# Editing a nanobody against a DUF4367 domain-containing protein

Our target was a DUF4367 domain-containing protein from a Candidatus Aenigmatarchaeota archaeon.

Target sequence: MYYRINKLCGREDYSVKFNGKIDSKIVNKILEVLKDFEVKSKSSDSIWLQKGDKRIFVFFYGEILFTNFTKDEVTSIVNSIVG

Starting nanobody, numbered sequentially along the chain: QVQLVESGGGLVQAGDSLRLSCAASGRTSSLFAMGWFRQALGKEREFVAVILWKFGYPYYTDSVKGRFTISRDNAKNTVYLQMNSLKPEDTAVYYCARADRPTVSLAYSPDIYDYWGQGTQVTVSS

Co-folded model of the target and the binder:
């Protein structure tokens, strides 16, 4: 699965766009990799994970928003998910 | 049919504040993001701020960060732009925009926005 990391304007926020949808197998892997994050919200199309001031929004259409992360942290997490 | 109605523009002096509002009518089931763009005379329309609707998460262009705050009232389907410490370079027509296509990485681009308001003039005199 291929992905692109995009830095978002003005902060240490990154969008990771995948070449396909985030299906249930990938969601389960995300939750395993990020088991130290709290699930703040879960719906049919997205999940909000949070740990302190770090937020992760997983959009099942194929995009993950990382807020208050460094690029190295984002890269490490995504490589663990799809790796 | 989605319609966007802006209000709150005007003529103010540098250092003043203004609050813009934009009410959306119509179906909201596909609403992904709402935001503000601005266009100064002789310039291209530029991104100002956006709020991702589902989670209420905001993004700003660098020149307004710390001075402008985007917020939403989910019950009224309304987005607000609180503009503090206004500068003459903030003078522009401000447009409300709504995106029904799900994309975070392109939310800074006017091209992904499906609906636009008529614009409201903000003029900041020195």
């Amino acid at each position: 699965m291929y992905y692109r990391i995009n830095k978002l304007c003005g902060r240490e926020d990154y969008s990771v766009k995948f070449n396909g949808k985030i299906d249930s197998k990938i969601v389960n892997k995300i939750l395993e990799v990020l088991k130290d994050f709290e699930v703040k919200s879960k719906s049919s199309d997205s999940i909000w994970l949070q740990k302190g001031d770090k937020r992760i929004f997983v959009f099942f259409y194929g995009e993950i928003l990382f807020t208050n992360f460094t690029k190295d942290e984002v890269t490490s997490i995504v490589n663990s998910i799809v790796g | 049919q989605v319609q966007l109605v802006e209000s709150g523009g005007g003529l103010v002096q540098a250092g003043d504040s203004l609050r813009l509002s934009c009410a959306a009518s119509g179906r909201t089931s596909s609403l992904f993001a709402m935001g503000w763009f601005r266009q100064a005379l002789g310039k291209e329309r530029e991104f100002v701020a956006v709020i991702l609707w589902k989670f209420g998460y905001p993004y700003y262009t660098d020149s307004v960060k710390g001075r402008f705050t985007i917020s939403r009232d989910n019950a009224k389907n309304t987005v607000y732009l609180q503009m503090n410490s206004l500068k003459p370079e903030d003078t522009a027509v401000y447009y409300c925009a709504r995106a029904d296509r799900p994309t975070v990485s392109l939310a800074y681009s006017p091209d992904i926005y499906d609906y636009w308001g008529q614009g409201t003039q903000v003029t900041v005199s020195s």

All the structures and binding effects here were predicted by computation, not measured.

## Round 1: threonine 103 to aspartate

This CDR3 edit was expected to enhance affinity. Thr103 had only grazed the target's Tyr61 and Glu63, whereas Asp103 formed a salt bridge with the target's Lys17. That pairing apparently outweighed having the negative Glu63 nearby. We carried Asp103 forward, and this design became our reference.

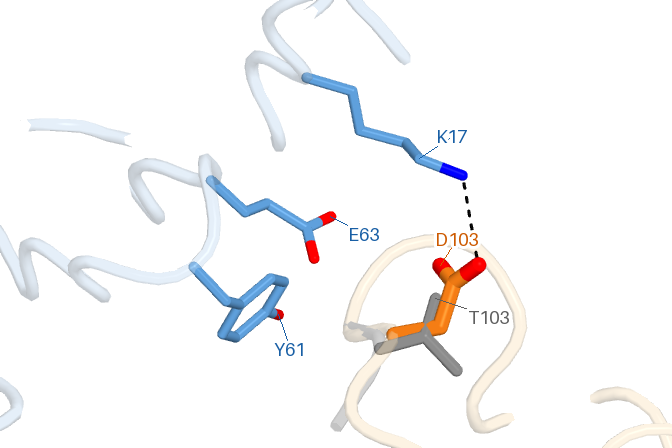
Threonine 103 (gray, old) to aspartate (orange, new), with target Lys17, Tyr61 and Glu63 in blue. Only one of the repeated predictions is pictured each time, with dashes for its possible hydrogen bonds; some don't hold up in repeat predictions, and the text doesn't count them.

## Round 2: phenylalanine 32 to leucine, proline 102 to lysine

Computed binding went down sharply. In CDR1, Leu32 made only glancing contact, as Phe32 had, and in CDR3, Lys102 lay against the target's Tyr61 just as proline did. Farther away, the binder's Tyr57 and Tyr59 lost their hydrogen bonds to the target. The pose may have shifted, but we could not say which edit was responsible.

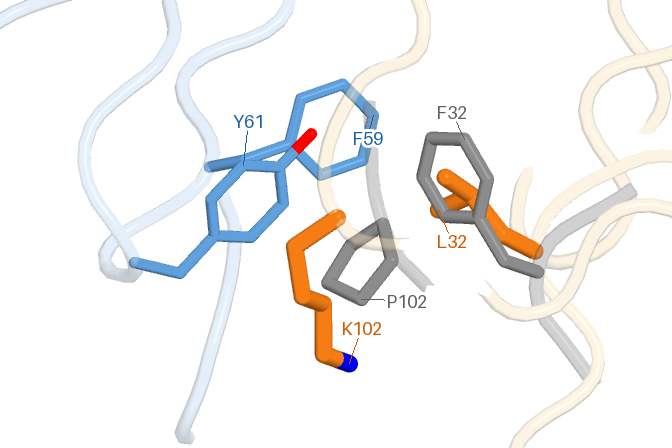
Proline 102 to lysine and phenylalanine 32 to leucine, with target Phe59 and Tyr61.

## Round 3: lysine 54 to aspartate, proline 102 to threonine

By the model, this variant was far less likely to bind, and its position on the target was uncertain. Lys54, in CDR2, had made a hydrogen bond to the target's Ser43 and a salt bridge to its Asp45. An aspartate there would presumably turn attraction into repulsion, although losing Pro102 could also have contributed.

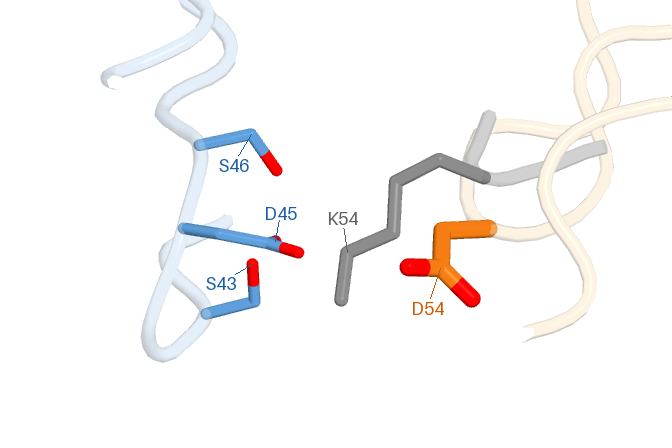
Lysine 54 to aspartate, with target Ser43, Asp45 and Ser46.

## Round 4: serine 105 to alanine, tyrosine 108 to phenylalanine

The modelled interaction got stronger. Notice that each edit removed a hydroxyl from CDR3. Ala105 kept serine's contacts with the target's Asn6 and Lys17 and its backbone hydrogen bond to Glu63. Phe108 settled against the target's Leu8, where the reference's tyrosine had no lasting contact. Less polar side chains may have been easier to bury here, and both joined the reference.

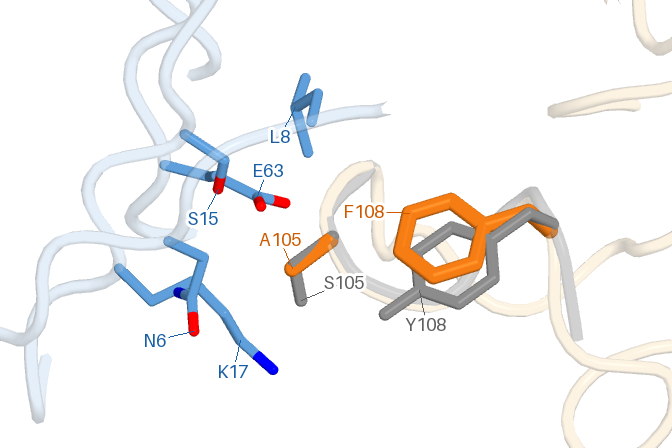
Serine 105 to alanine and tyrosine 108 to phenylalanine, with target Asn6, Leu8, Lys17 and Glu63.

## Round 5: leucine 52 to isoleucine, aspartate 103 to isoleucine

This pair was expected to reduce affinity greatly. In CDR2, residue 52 merely traded a faint contact with the target's Leu65 for one with its Phe59. Ile103, however, gave up the salt bridge to the target's Lys17, which seemed the likelier cause.

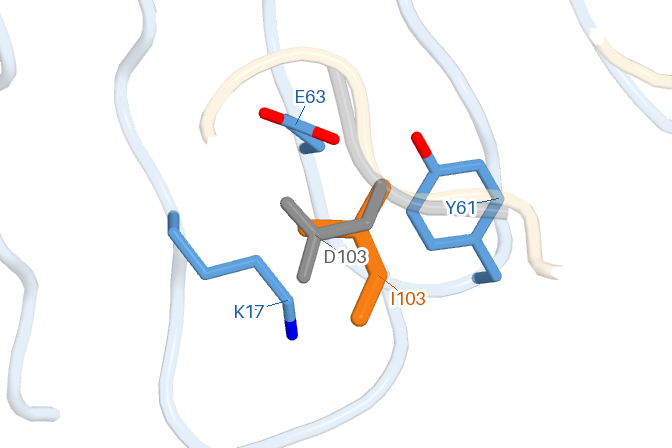
Aspartate 103 to isoleucine, with target Lys17, Tyr61 and Glu63.

## Round 6: proline 102 to leucine

The modelled interaction got weaker. Leucine still rested on the target's Tyr61, though the binder's Ala105 lost contact with the target's Lys17. Because proline's ring restricts the backbone, it may have been holding CDR3 in shape, something leucine could not do.

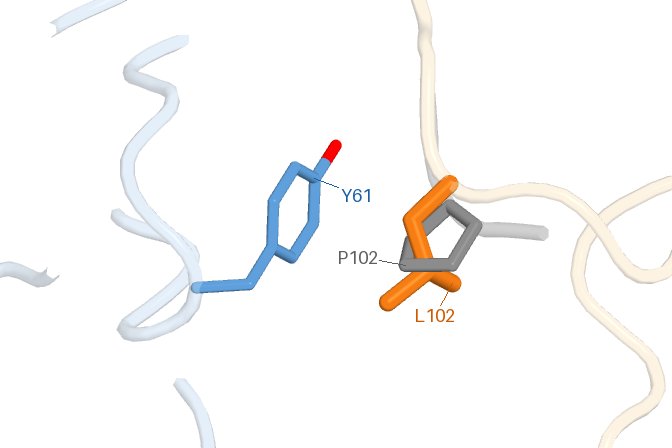
Proline 102 to leucine, with target Tyr61.

## Round 7: tyrosine 57 to threonine, valine 104 to isoleucine

Computed binding stayed about level. In CDR2, Thr57 lost tyrosine's hydrogen bond to the target's Arg11 and its packing against Arg11, Phe57 and Thr67. In CDR3, Ile104 kept valine's contacts and also reached the target's Leu8 and Ser15. Perhaps a loss and a gain cancelled out. We kept neither edit.

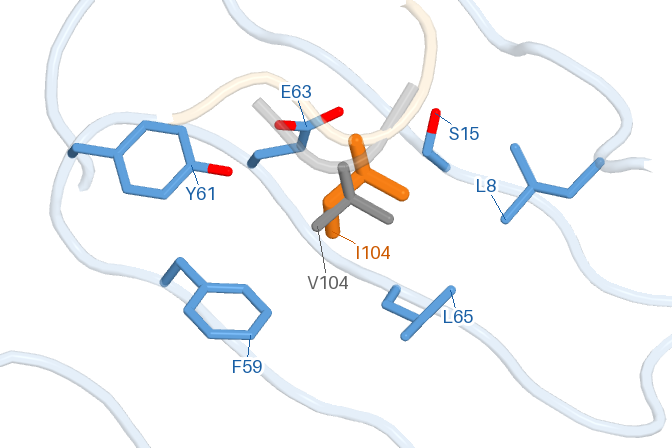
Valine 104 to isoleucine, with target Leu8, Ser15, Phe59, Glu63 and Leu65.

## Round 8: phenylalanine 55 to methionine, aspartate 103 to lysine

Here the model made binding much less likely. Phe55, in CDR2, had nestled among the target's Ser46, Trp48, Phe57 and Phe59, while methionine reached only the phenylalanines. Lys103 lost the salt bridge and brought a positive charge near the target's Lys17. Either change could have been costly.

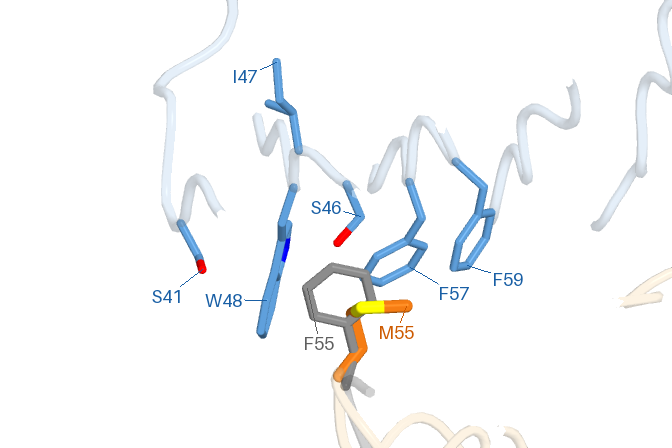
Phenylalanine 55 to methionine, with target Ser46, Trp48, Phe57 and Phe59.

## Round 9: proline 102 to alanine, aspartate 103 to histidine

Computed binding fell a long way. Ala102 still met the target's Tyr61, and His103 lay against its Lys17, but without a salt bridge. Touching the same neighbours apparently did not replace proline's stiffness or aspartate's charge.

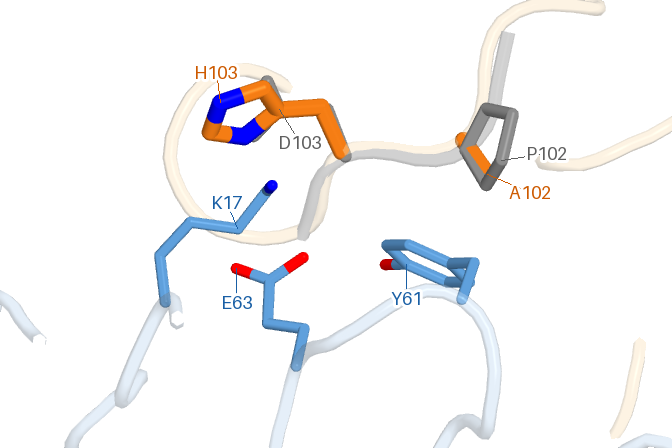
Aspartate 103 to histidine and proline 102 to alanine, with target Lys17, Tyr61 and Glu63.

## Round 10: leucine 52 to aspartate, proline 58 to phenylalanine

The variant was much less likely to bind, by the model, which could not place it reliably. Leu52 had sat near the target's hydrophobic Leu65, and the backbone of Pro58 had hydrogen-bonded to the target's Arg11. A charge in greasy surroundings, or a reshaped CDR2, might explain the result.

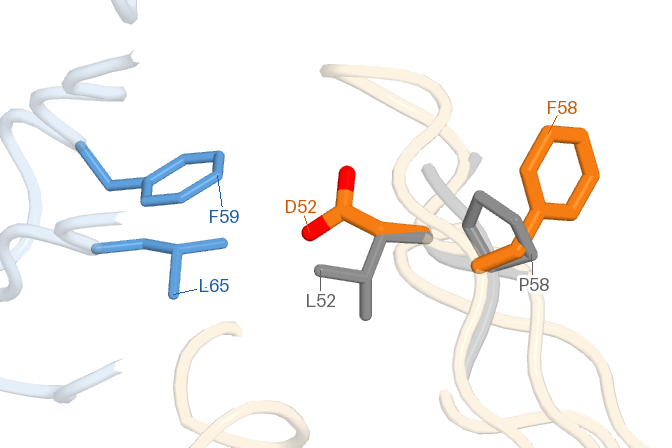
Proline 58 to phenylalanine and leucine 52 to aspartate, laid onto the earlier pose, with target Phe59 and Leu65.

## Round 11: aspartate 100 to serine

Expected affinity was essentially unchanged. Neither side chain at this CDR3 position made lasting contact with the target, so this charge seemed to matter little. The reference kept Asp100.

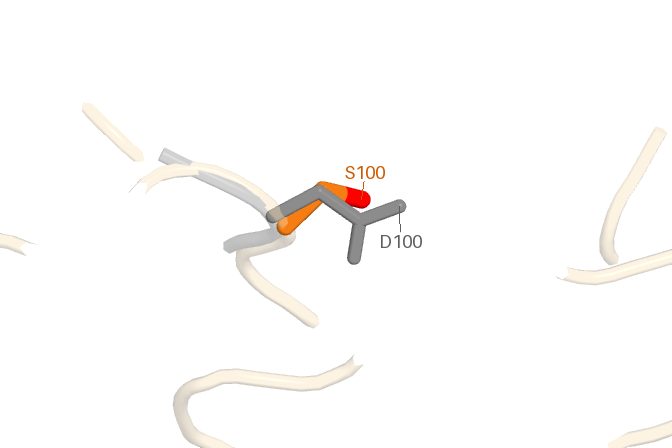
Aspartate 100 to serine, with no target residue close enough to draw.

## Round 12: aspartate 103 to isoleucine

The modelled interaction got far weaker. The salt bridge to the target's Lys17 vanished, as did the packing of the binder's Ala105 against that lysine. A new backbone hydrogen bond from Pro102 to the target's Tyr61 did not compensate. So this edit alone was enough to produce a drop like that of round 5.

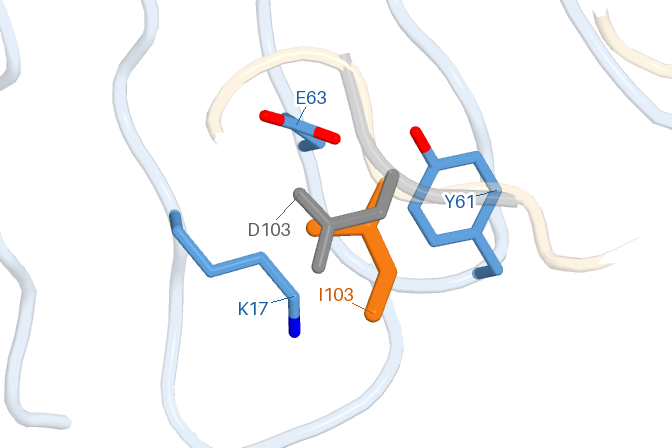
Aspartate 103 to isoleucine, with target Lys17, Tyr61 and Glu63.

## Round 13: valine 104 to histidine, phenylalanine 108 to tyrosine

These edits were expected to reduce affinity considerably. His104 kept the backbone hydrogen bond to the target's Glu63 but lost valine's packing on Phe59 and Glu63. Tyr108 added contact with the target's Cys9, while CDR2 let go of the target's Arg11. A bulkier, polar ring probably fitted valine's site poorly, though the restored hydroxyl may have shared the blame.

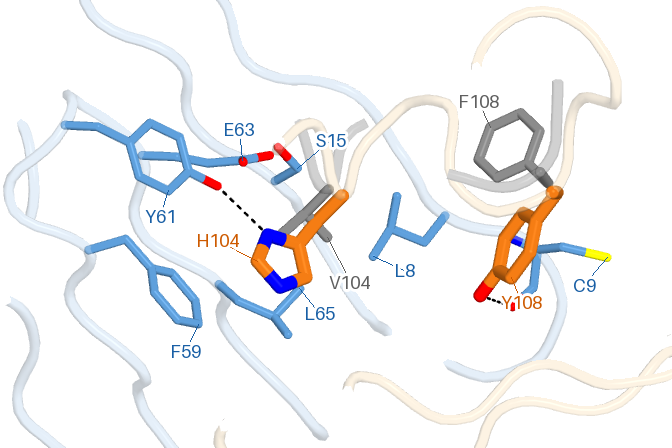
Valine 104 to histidine and phenylalanine 108 to tyrosine, with target Leu8, Cys9, Phe59, Glu63 and Leu65.

## Round 14: phenylalanine 55 to leucine, tyrosine 59 to phenylalanine

Computed binding went down. Like methionine earlier, Leu55 no longer reached the target's Ser46 and Trp48. Without its hydroxyl, the binder's residue 59 lost the hydrogen bond to the target's Asp13 and moved its contacts to Leu65 and Thr67. Both losses in CDR2 plausibly mattered.

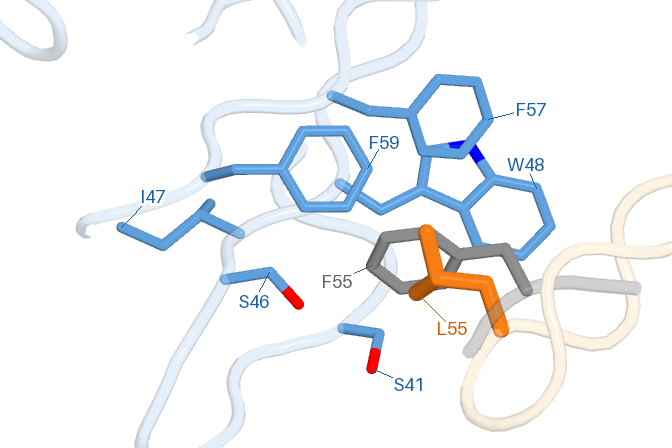
Phenylalanine 55 to leucine, with target Ser46, Trp48, Phe57 and Phe59.

## Round 15: tyrosine 57 to lysine, proline 102 to asparagine

The model rated this variant far less likely to bind and found no trustworthy pose. The binder's Tyr57 had leaned on the target's Arg11, which might repel a lysine. Pro102 was also gone, and replacing it alone had already lowered computed binding.

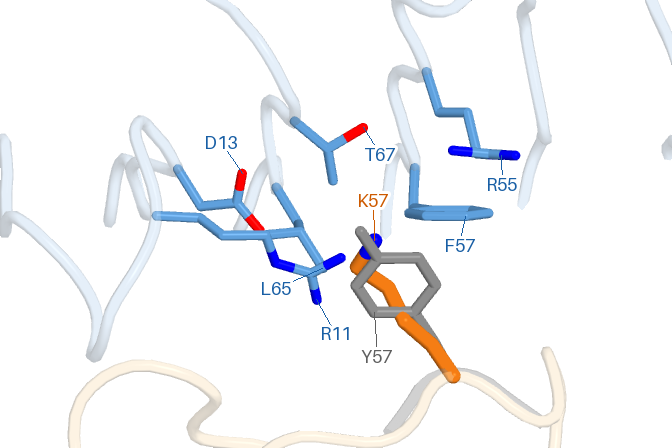
Tyrosine 57 to lysine, laid onto the earlier pose, with target Arg11, Asp13, Arg55 and Phe57.

## Round 16: leucine 52 to glutamine, valine 104 to proline

Computed binding dropped steeply, and no dependable complex emerged. Val104 had hydrogen-bonded through its backbone to the target's Glu63. Proline has no amide hydrogen to donate, so it may have disrupted that pairing. Gln52 also put a polar group near the target's Leu65.

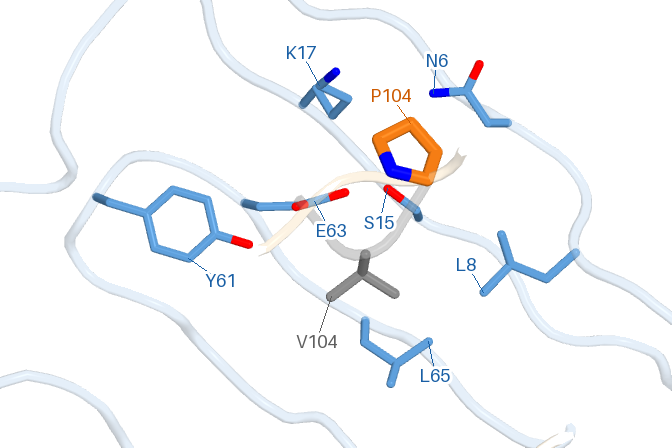
Valine 104 to proline, laid onto the earlier pose, with target Tyr61, Glu63 and Leu65.

## Round 17: leucine 52 to isoleucine, leucine 106 to glycine

The modelled interaction grew stronger. Ile52 only brushed the target's Phe59, and residue 106, in CDR3, had no steady contact before or after. The gains appeared elsewhere: the binder's Phe32 now packed against the target's Phe59, and the binder's Tyr59 against the target's Leu65. The loops may have settled more snugly, but the contacts did not show why. Both edits entered the reference.

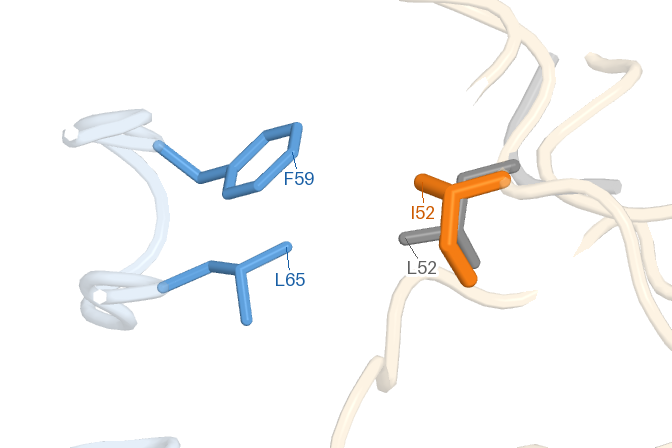
Leucine 52 to isoleucine, with target Phe59 and Leu65.

## Round 18: aspartate 103 to isoleucine

In the updated reference, this edit was again expected to reduce affinity greatly. The salt bridge to the target's Lys17 disappeared, and the binder's Phe32 and Ala105 lost packing contacts. The dependence on aspartate had evidently survived the changes around it.

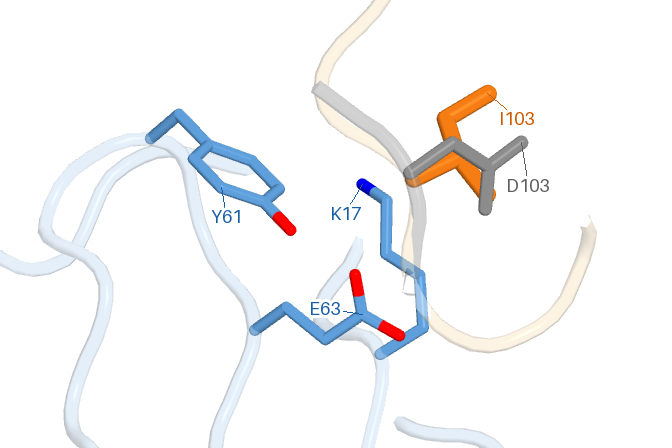
Aspartate 103 to isoleucine, with target Lys17, Tyr61 and Glu63.

## What this target wants from a binder

The best design came from round 17 and carried Ile52, Asp103, Ala105, Gly106 and Phe108. Its interface was modelled with confidence, and its predicted binding was far stronger than at the start.

Final sequence: QVQLVESGGGLVQAGDSLRLSCAASGRTSSLFAMGWFRQALGKEREFVAVIIWKFGYPYYTDSVKGRFTISRDNAKNTVYLQMNSLKPEDTAVYYCARADRPDVAGAFSPDIYDYWGQGTQVTVSS

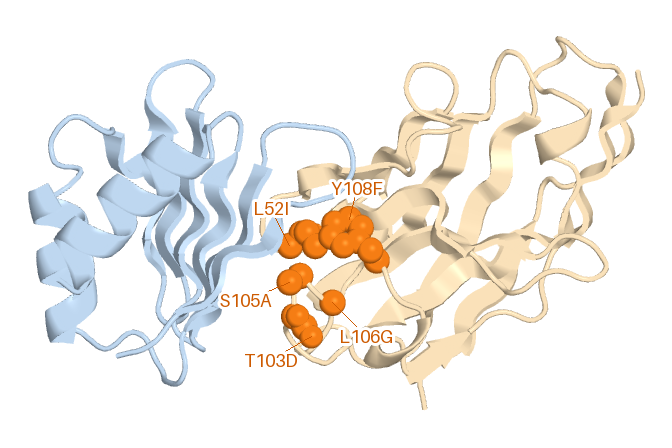
The final complex, with the target pale blue, the binder pale orange and the changed side chains as orange spheres.

So what did the predictions favor? The clearest lessons came from single edits in CDR3: a negative charge at 103 facing the target's Lys17, and proline at 102 against its Tyr61. Paired edits suggested a branched hydrophobic residue at 104, over the target's Phe59 and Leu65, with its backbone free to bond to Glu63. They also favored alanine at 105 together with phenylalanine at 108, and isoleucine at 52 together with glycine at 106.

In CDR2, where all the evidence came from pairs, the predictions favored Lys54 opposite the target's Asp45, Phe55 in the aromatic patch around its Trp48, and Tyr59 bonded to its Asp13. The binder's Tyr57 made broad contact but could be exchanged for threonine alongside Ile104.

Above all, the predictions argued against removing the charge at 103 or the proline at 102. More tentatively, they disfavored polar residues at 52, histidine or proline at 104, nonaromatic residues at 55, and charges that match their neighbours on the target at 54 and 57.